Mutating a nanobody against an anti-sigma factor antagonist

Our target was an anti-sigma factor antagonist from the bacterial family Paenibacillaceae, and our binder was a nanobody.

Target sequence: MNQEKKFNIYKEVMAEEIVIYLSGELDLSVAPEMRSDLEPFINQTKRALTLNLKDLKYIDSTGIGILVSILKTRDALKAPFGVEEIPPKIKRLFDITGISQYICPLEGSSERKEEII

Starting nanobody: QVQLQESGGGLVQPGGSLRLSCAASGFTISEAALSWVRQAPGEGREWVSFIWIEFDLTYYADSVKGRFTIARDNVKNTLYLLMDSLKSDDTAVYYCAKVSLDIRDDDFFYWGQGTQVTVSS

Folding the sequences together gives this model.
């Protein structure tokens, strides 16, 4: 029986950048896979690391915890880290937790009061 | 059922201090993600601070960083917001909210009733 993957990681490795595309549902059941797949890229400082969340459909506290762990590791290594194409509902979750100030550089944007409803 | 009750607001002069309390029932704050949010007259809601006690994560809005401190008492199941060096633009209704960390929920917040903080001479 052919089962469709719940969660998928696609890696685009370039000379100075790694872009990692996360799609599907990021929760406890796929956390070991995500940690294992991303570990070699998180700890390297040769390349900038970018997570692309365009096709991420779901994230819970486990998924958010993994992202915070990556952010802390990259900050400790003084290595470039970014997150792009964040879906609106996930962006709201990042905003209400304050995580946005650490993973979404706000170049050209201003601090705004946002509706948190 | 989740319930949050804020208290400790009042009238204070600029430069003054207040401690807000948020008594929680229906859940254990040591296992929760919680926010303080405020709403000034005629404005939208502004995120103030966030704590995710299980992971020892605490964040503050730039507008309050260095002046406000979020704290907790697990025995009383109560969250606090310690506000120092208050300014007139801190005047707002302050809400404590339990944050749902599941994007499938339509509502991310379980709100308290709010407590008024007024900073004026």
């Amino acid at each position: 029986m052919n089962q469709e993957k719940k969660f998928n990681i696609y890696k685009e490795v370039m000379a100075e950048e790694i872009v990692i595309y996360l799609s599907g549902e990021l929760d406890l059941s796929v956390a070991p896979e995500m940690r294992s797949d991303l570990e070699p890229f998180i700890n390297q400082t040769k390349r900038a690391l970018t997570l692309n969340l365009k096709d991420l459909k779901y994230i819970d506290s486990t998924g958010i915890g993994i992202l915070v762990s990556i952010l802390k590791t990259r900050d400790a290594l003084k290595a470039p880290f970014g997150v792009e194409e964040i879906p609106p509902k996930i962006k709201r979750l990042f905003d209400i937790t304050g995580i946005s100030q650490y993973i979404c550089p706000l170049e050209g944007s201003s601090e705004r009061k946002e509706e948190i409803i | 059922q989740v319930q949050l009750q804020e208290s400790g607001g009042g009238l204070v002069q600029p430069g003054g201090s207040l401690r807000l309390s948020c008594a929680a029932s229906g859940f254990t704050i040591s296992e929760a993600a919680l926010s303080w949010v405020r709403q000034a007259p005629g404005e939208g809601r502004e995120w103030v601070s966030f704590i995710w006690i299980e992971f020892d994560l605490t964040y503050y809005a730039d507008s309050v960083k260095g002046r406000f401190t979020i704290a907790r008492d697990n025995v009383k199941n109560t969250l606090y917001l310690l506000m120092d060096s208050l300014k007139s633009d801190d005047t707002a209704v302050y809400y404590c909210a339990k944050v749902s960390l599941d994007i499938r929920d339509d509502d991310f917040f379980y709100w308290g009733q709010g407590t008024q903080v007024t900073v004026s001479s």

The site on the target took in a loop from Tyr58 to Asp60, the helix beginning at Ser61, and a mostly helical stretch from Lys89 to Tyr102. Numbering here is sequential along each chain and follows no antibody scheme. All structures and effects came from computation, and none from experiment. We will compare each mutant with its parent, the best design up to that point.

1. F50E with L101H was predicted to be deleterious. In the parent, Phe50 lay against target Thr97, and Leu101 against target Ser61 and Ile64. The mutant could not be placed with confidence. Polar groups may have suited these contacts poorly, but we cannot blame either mutation alone.

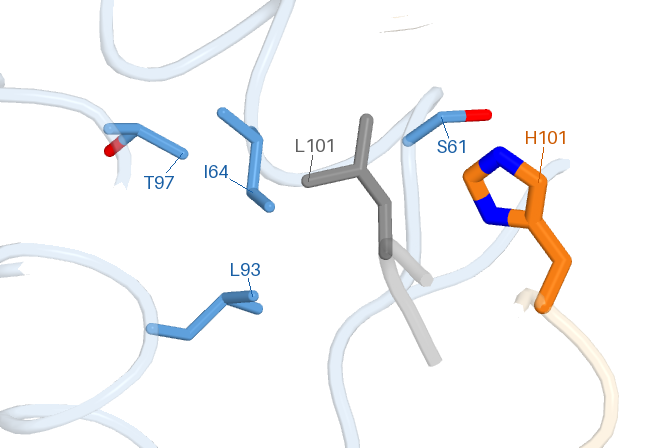
L101H is laid onto the parent's pose, with the old side chain gray, the new one orange, and target Ser61, Ile64, Leu93 and Thr97 blue. In every panel, a dashed line is a polar contact in that particular model; the description keeps to bonds found in a majority of the models.

2. With R104M and F109Y, predicted affinity fell. Arg104 had packed against target Tyr58 and hydrogen-bonded to it, while Phe109 had touched target Ile96. No reliable pose emerged, so the loss of arginine's polar tip and a new hydroxyl near a hydrophobic residue both remained possible causes.

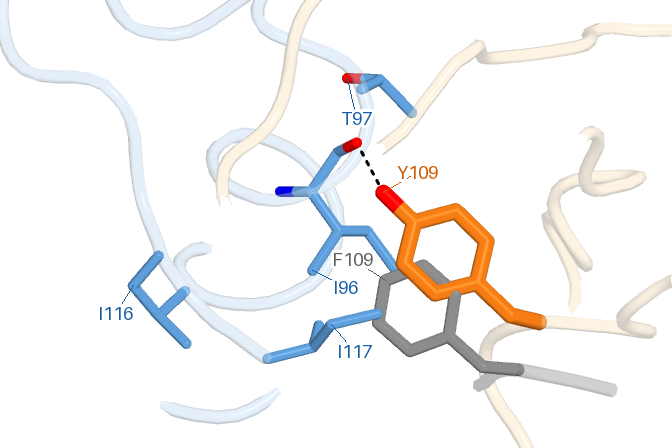
F109Y is shown with target Ile96, Thr97, Ile116 and Ile117.

3. F109T was expected to enhance affinity, and this mutant became the parent. Threonine kept the contact with target Ile96, although the binder's Trp47 lost its own contact with that residue. A smaller side chain perhaps fitted more easily here, but the contacts did not explain the gain.

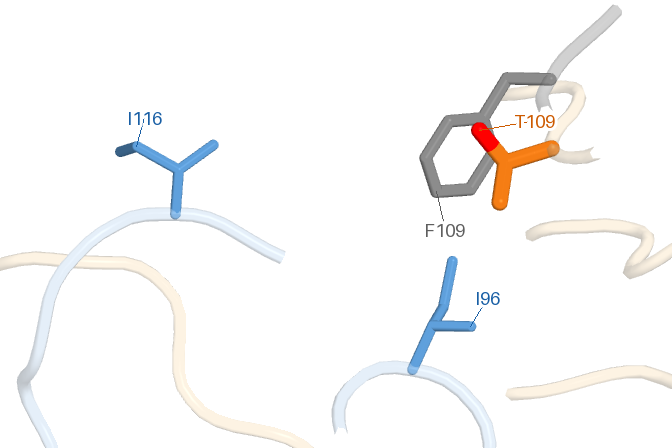
F109T is shown with target Ile96 and Ile116.

4. R104L made the nanobody less likely to bind, by the model. Leucine still rested on target Tyr58 but could not replace arginine's hydrogen bond, and the backbone of binder Tyr60 lost a bond to target Tyr102. Nonpolar contact alone seemed insufficient at this CDR3 position.

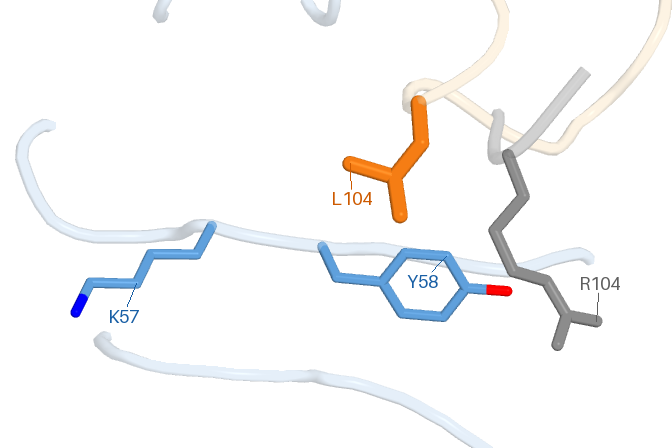
R104L is shown with target Lys57 and Tyr58.

5. D102I, also in CDR3, was expected to reduce affinity. Aspartate had hydrogen-bonded to target Tyr58, which isoleucine only grazed. Among other losses, the binder's Arg104 gave up its bond to the same tyrosine, suggesting that a small polar network had been disturbed.

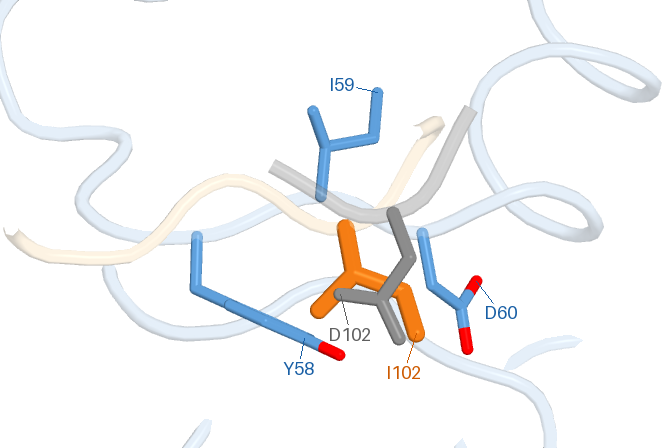
D102I is shown with target Tyr58, Ile59 and Asp60.

6. For S35G, in CDR1, predicted affinity dropped. The serine hydroxyl had bonded to the backbone of target Ile96, and glycine has no side chain to do that job. This was a plausible cause, though the mutant's placement was uncertain.

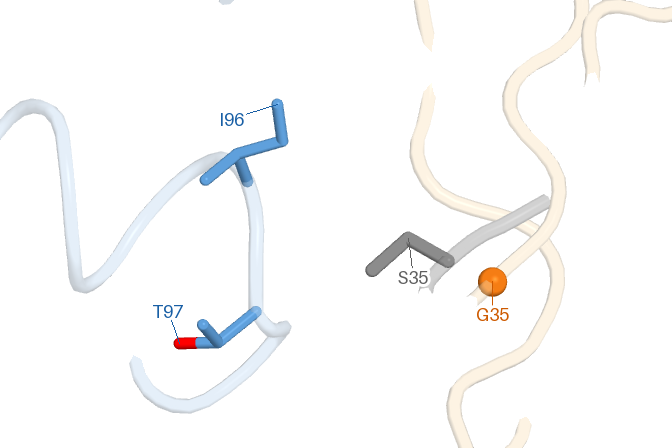
S35G is laid onto the parent's pose beside target Ile96 and Thr97.

7. V99L was predicted to be deleterious. Valine, at the start of CDR3, had sat against target Ile96 and Thr97. The longer leucine may have crowded them, but there was no dependable pose in which to check.

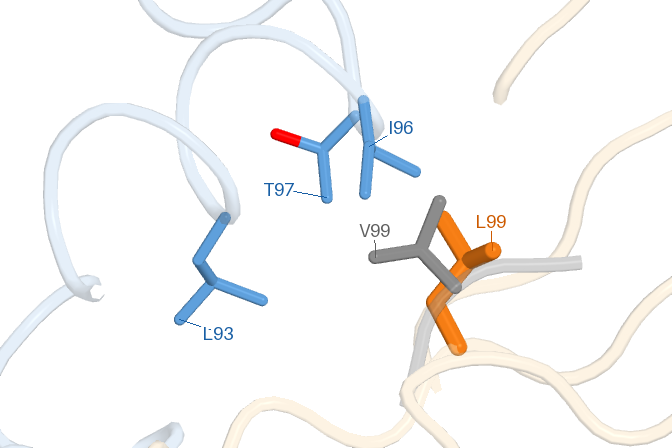
V99L is shown with target Leu93, Ile96 and Thr97.

8. F50M, in CDR2, lowered predicted affinity. The phenyl ring had covered target Thr97, and with methionine the model settled on no convincing arrangement. A flexible chain was probably a poor substitute for that flat, rigid surface.

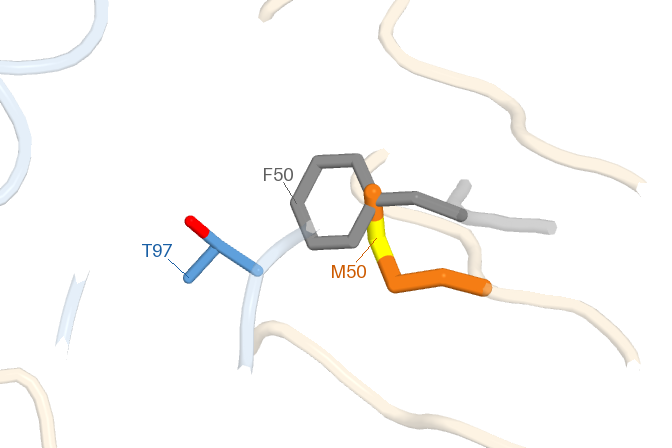
F50M is shown with target Thr97.

9. The L101I mutant was less likely to bind, by the model. Leucine had reached target Ser61, Ile64 and Leu93, and its backbone had bonded to that of Ser61. Isoleucine met only target Asp60 and Ser61, without the bond. Branching close to the main chain may have shifted this part of CDR3.

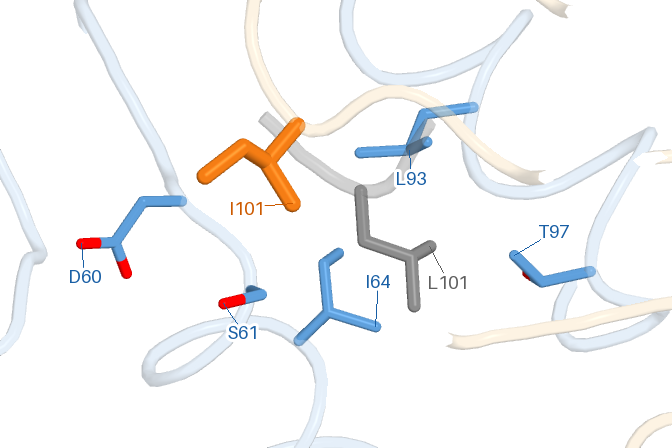
L101I is shown with target Asp60, Ser61, Ile64, Leu93 and Thr97.

10. S35D was expected to reduce affinity. Serine can donate a hydrogen bond to the backbone of target Ile96, whereas a charged aspartate cannot and is costly to bury. That explanation stayed tentative, since the mutant had no trustworthy pose.

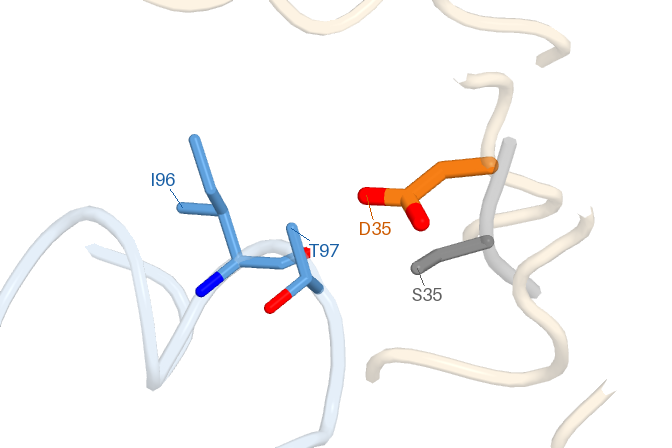
S35D is shown with target Ile96 and Thr97.

11. With I103T and T109V, predicted affinity rose sharply, and both mutations passed into the parent. Ile103 had packed against target Ile59 and Ile90, with a backbone bond to target Lys89. Threonine kept that bond, lay against target Lys89, Ile90 and Leu93, and bonded to the backbone of target Ile59 through both its hydroxyl and its main chain. Val109 simply maintained the contact with target Ile96. The new bonds offered an attractive explanation, but neither mutation was tested alone.

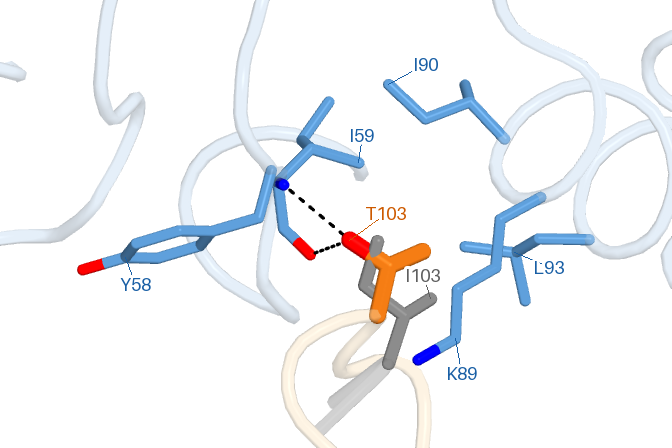
I103T is shown with target Tyr58, Ile59, Lys89, Ile90 and Leu93.

12. S35N was predicted to be strongly deleterious. Serine had still held the backbone of target Ile96, while the asparagine mutant could not be reliably positioned. Alongside glycine and aspartate, this suggested that the spot needed a hydrogen-bonding group and had little room for it.

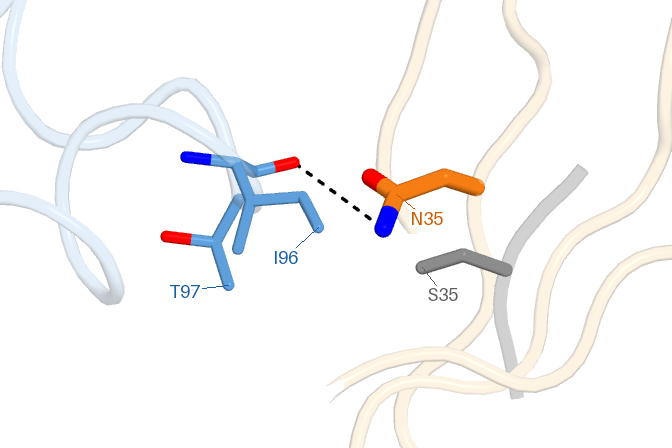
S35N is shown with target Ile96 and Thr97.

13. L101G sent predicted affinity steeply down. Leucine's packing and backbone bond with target Ser61 disappeared, and glycine merely brushed target Asp60. The binder's Val99 also left target Ile96. Removing the side chain probably both emptied a space and loosened the loop.

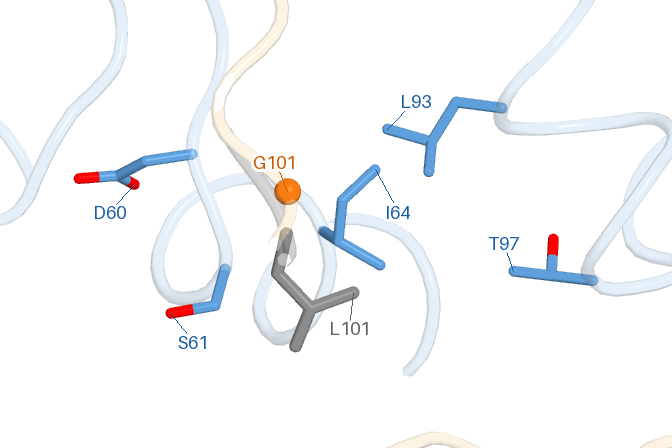
L101G is shown with target Asp60, Ser61, Ile64, Leu93 and Thr97.

14. F50Y with R104K was much less likely to bind, by the model. Tyrosine stayed on target Thr97, but binder Ser35 lost its bond to target Ile96, and binder Trp47 left target Thr97 and Gly98. Lysine still touched target Tyr58, yet traded arginine's hydrogen bond there and salt bridge to target Asp60 for a bridge to target Glu25. Either seemingly conservative mutation could have been responsible.

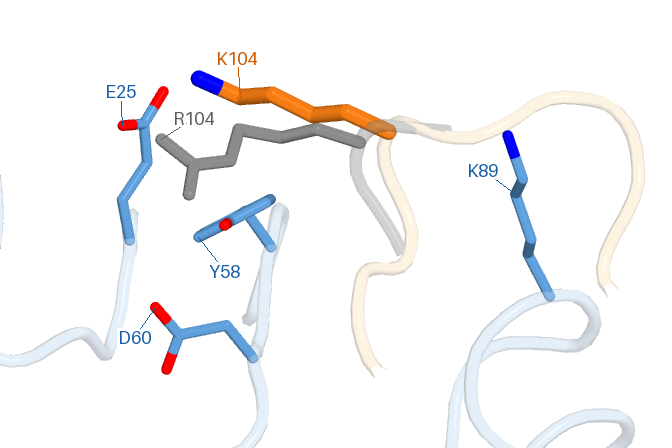
R104K is shown with target Glu25, Tyr58, Asp60 and Lys89.

15. F55Q was predicted to be beneficial and was carried forward. This CDR2 phenylalanine had made no lasting target contact. Gln55 bonded through its backbone to target Lys72, and binder Tyr59 gained a contact with target Ile99. Because the new bond used the main chain, glutamine may have helped indirectly, by letting the loop settle differently.

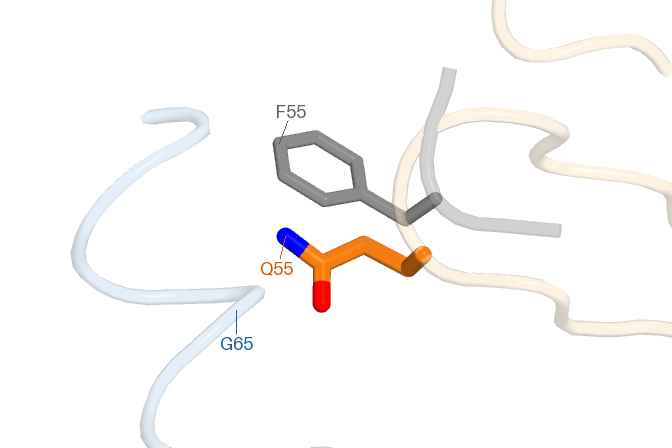
F55Q is shown with target Gly65.

16. L57N and T103S together were expected to reduce affinity greatly. Position 57 exchanged hydrophobic contact with target Val68 for a hydrogen bond to target Lys72. Ser103 kept both bonds to target Ile59, but lost the bond to target Lys89 and the packing against target Lys89, Ile90 and Leu93. Lost nonpolar contact at either position may have been the cause.

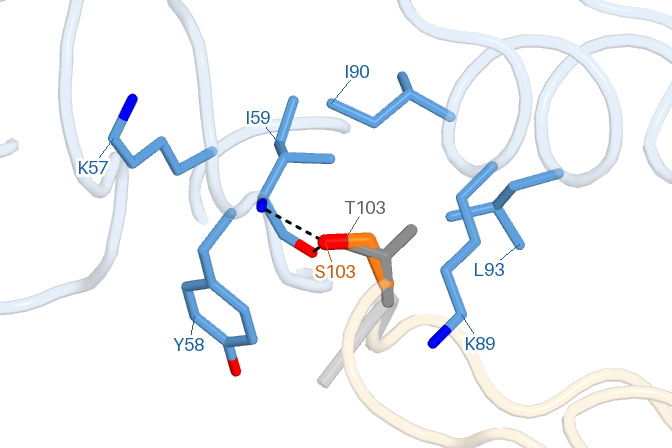
T103S is shown with target Tyr58, Ile59, Lys89, Ile90 and Leu93.

17. With V99F, predicted affinity fell a long way. Valine had touched target Ile96, and the ring reached target Thr97 as well. However, binder Ser35 lost its bond to target Ile96, and binder Tyr60 and Asp62 lost backbone bonds to target Gln101. Extra bulk seemed to disturb the neighbouring interface, consistent with the leucine result.

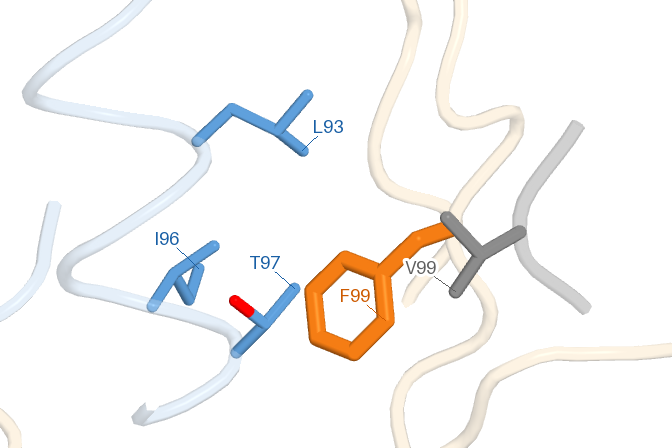
V99F is shown with target Leu93, Ile96 and Thr97.

The best design was therefore mutant 15. It carried F55Q, I103T and F109V, the last reached by way of threonine, and its predicted affinity was far above that of the starting nanobody, with a confidently modelled interface.

Final nanobody: QVQLQESGGGLVQPGGSLRLSCAASGFTISEAALSWVRQAPGEGREWVSFIWIEQDLTYYADSVKGRFTIARDNVKNTLYLLMDSLKSDDTAVYYCAKVSLDTRDDDFVYWGQGTQVTVSS

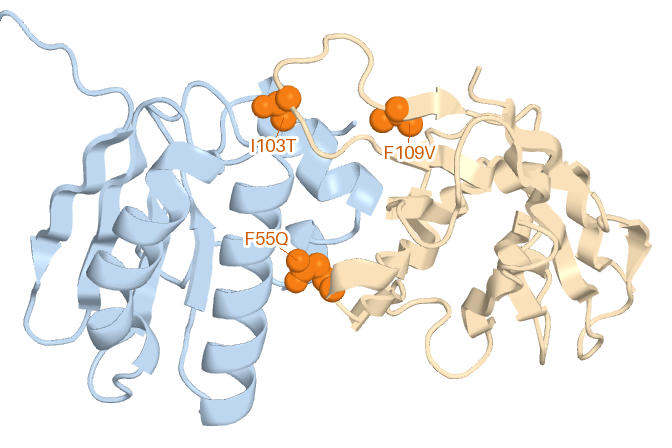
The whole final complex is shown with the target pale blue, the binder pale orange, and side chains that differ from the start as orange spheres.

So what did this target want from a binder? Around target Ile96 and Thr97, the predictions favored a close fit: a small hydroxyl at binder position 35, a phenyl ring at 50, and compact, branched side chains at 99 and 109.

Along target Tyr58 to Ser61, they favored a CDR3 that combined packing with hydrogen bonds. That meant leucine at 101, aspartate at 102 and arginine at 104. Threonine at 103 supplied both kinds of contact, though it was judged only in double mutants, as was the leucine at 57 that met target Val68. At binder position 55, glutamine was preferred to an idle aromatic ring.

The predictions argued against replacing the binder's Ser35, enlarging Val99, shrinking or reshaping Leu101, and putting hydrophobic residues at 102 or 104, where polar side chains faced the target's loop.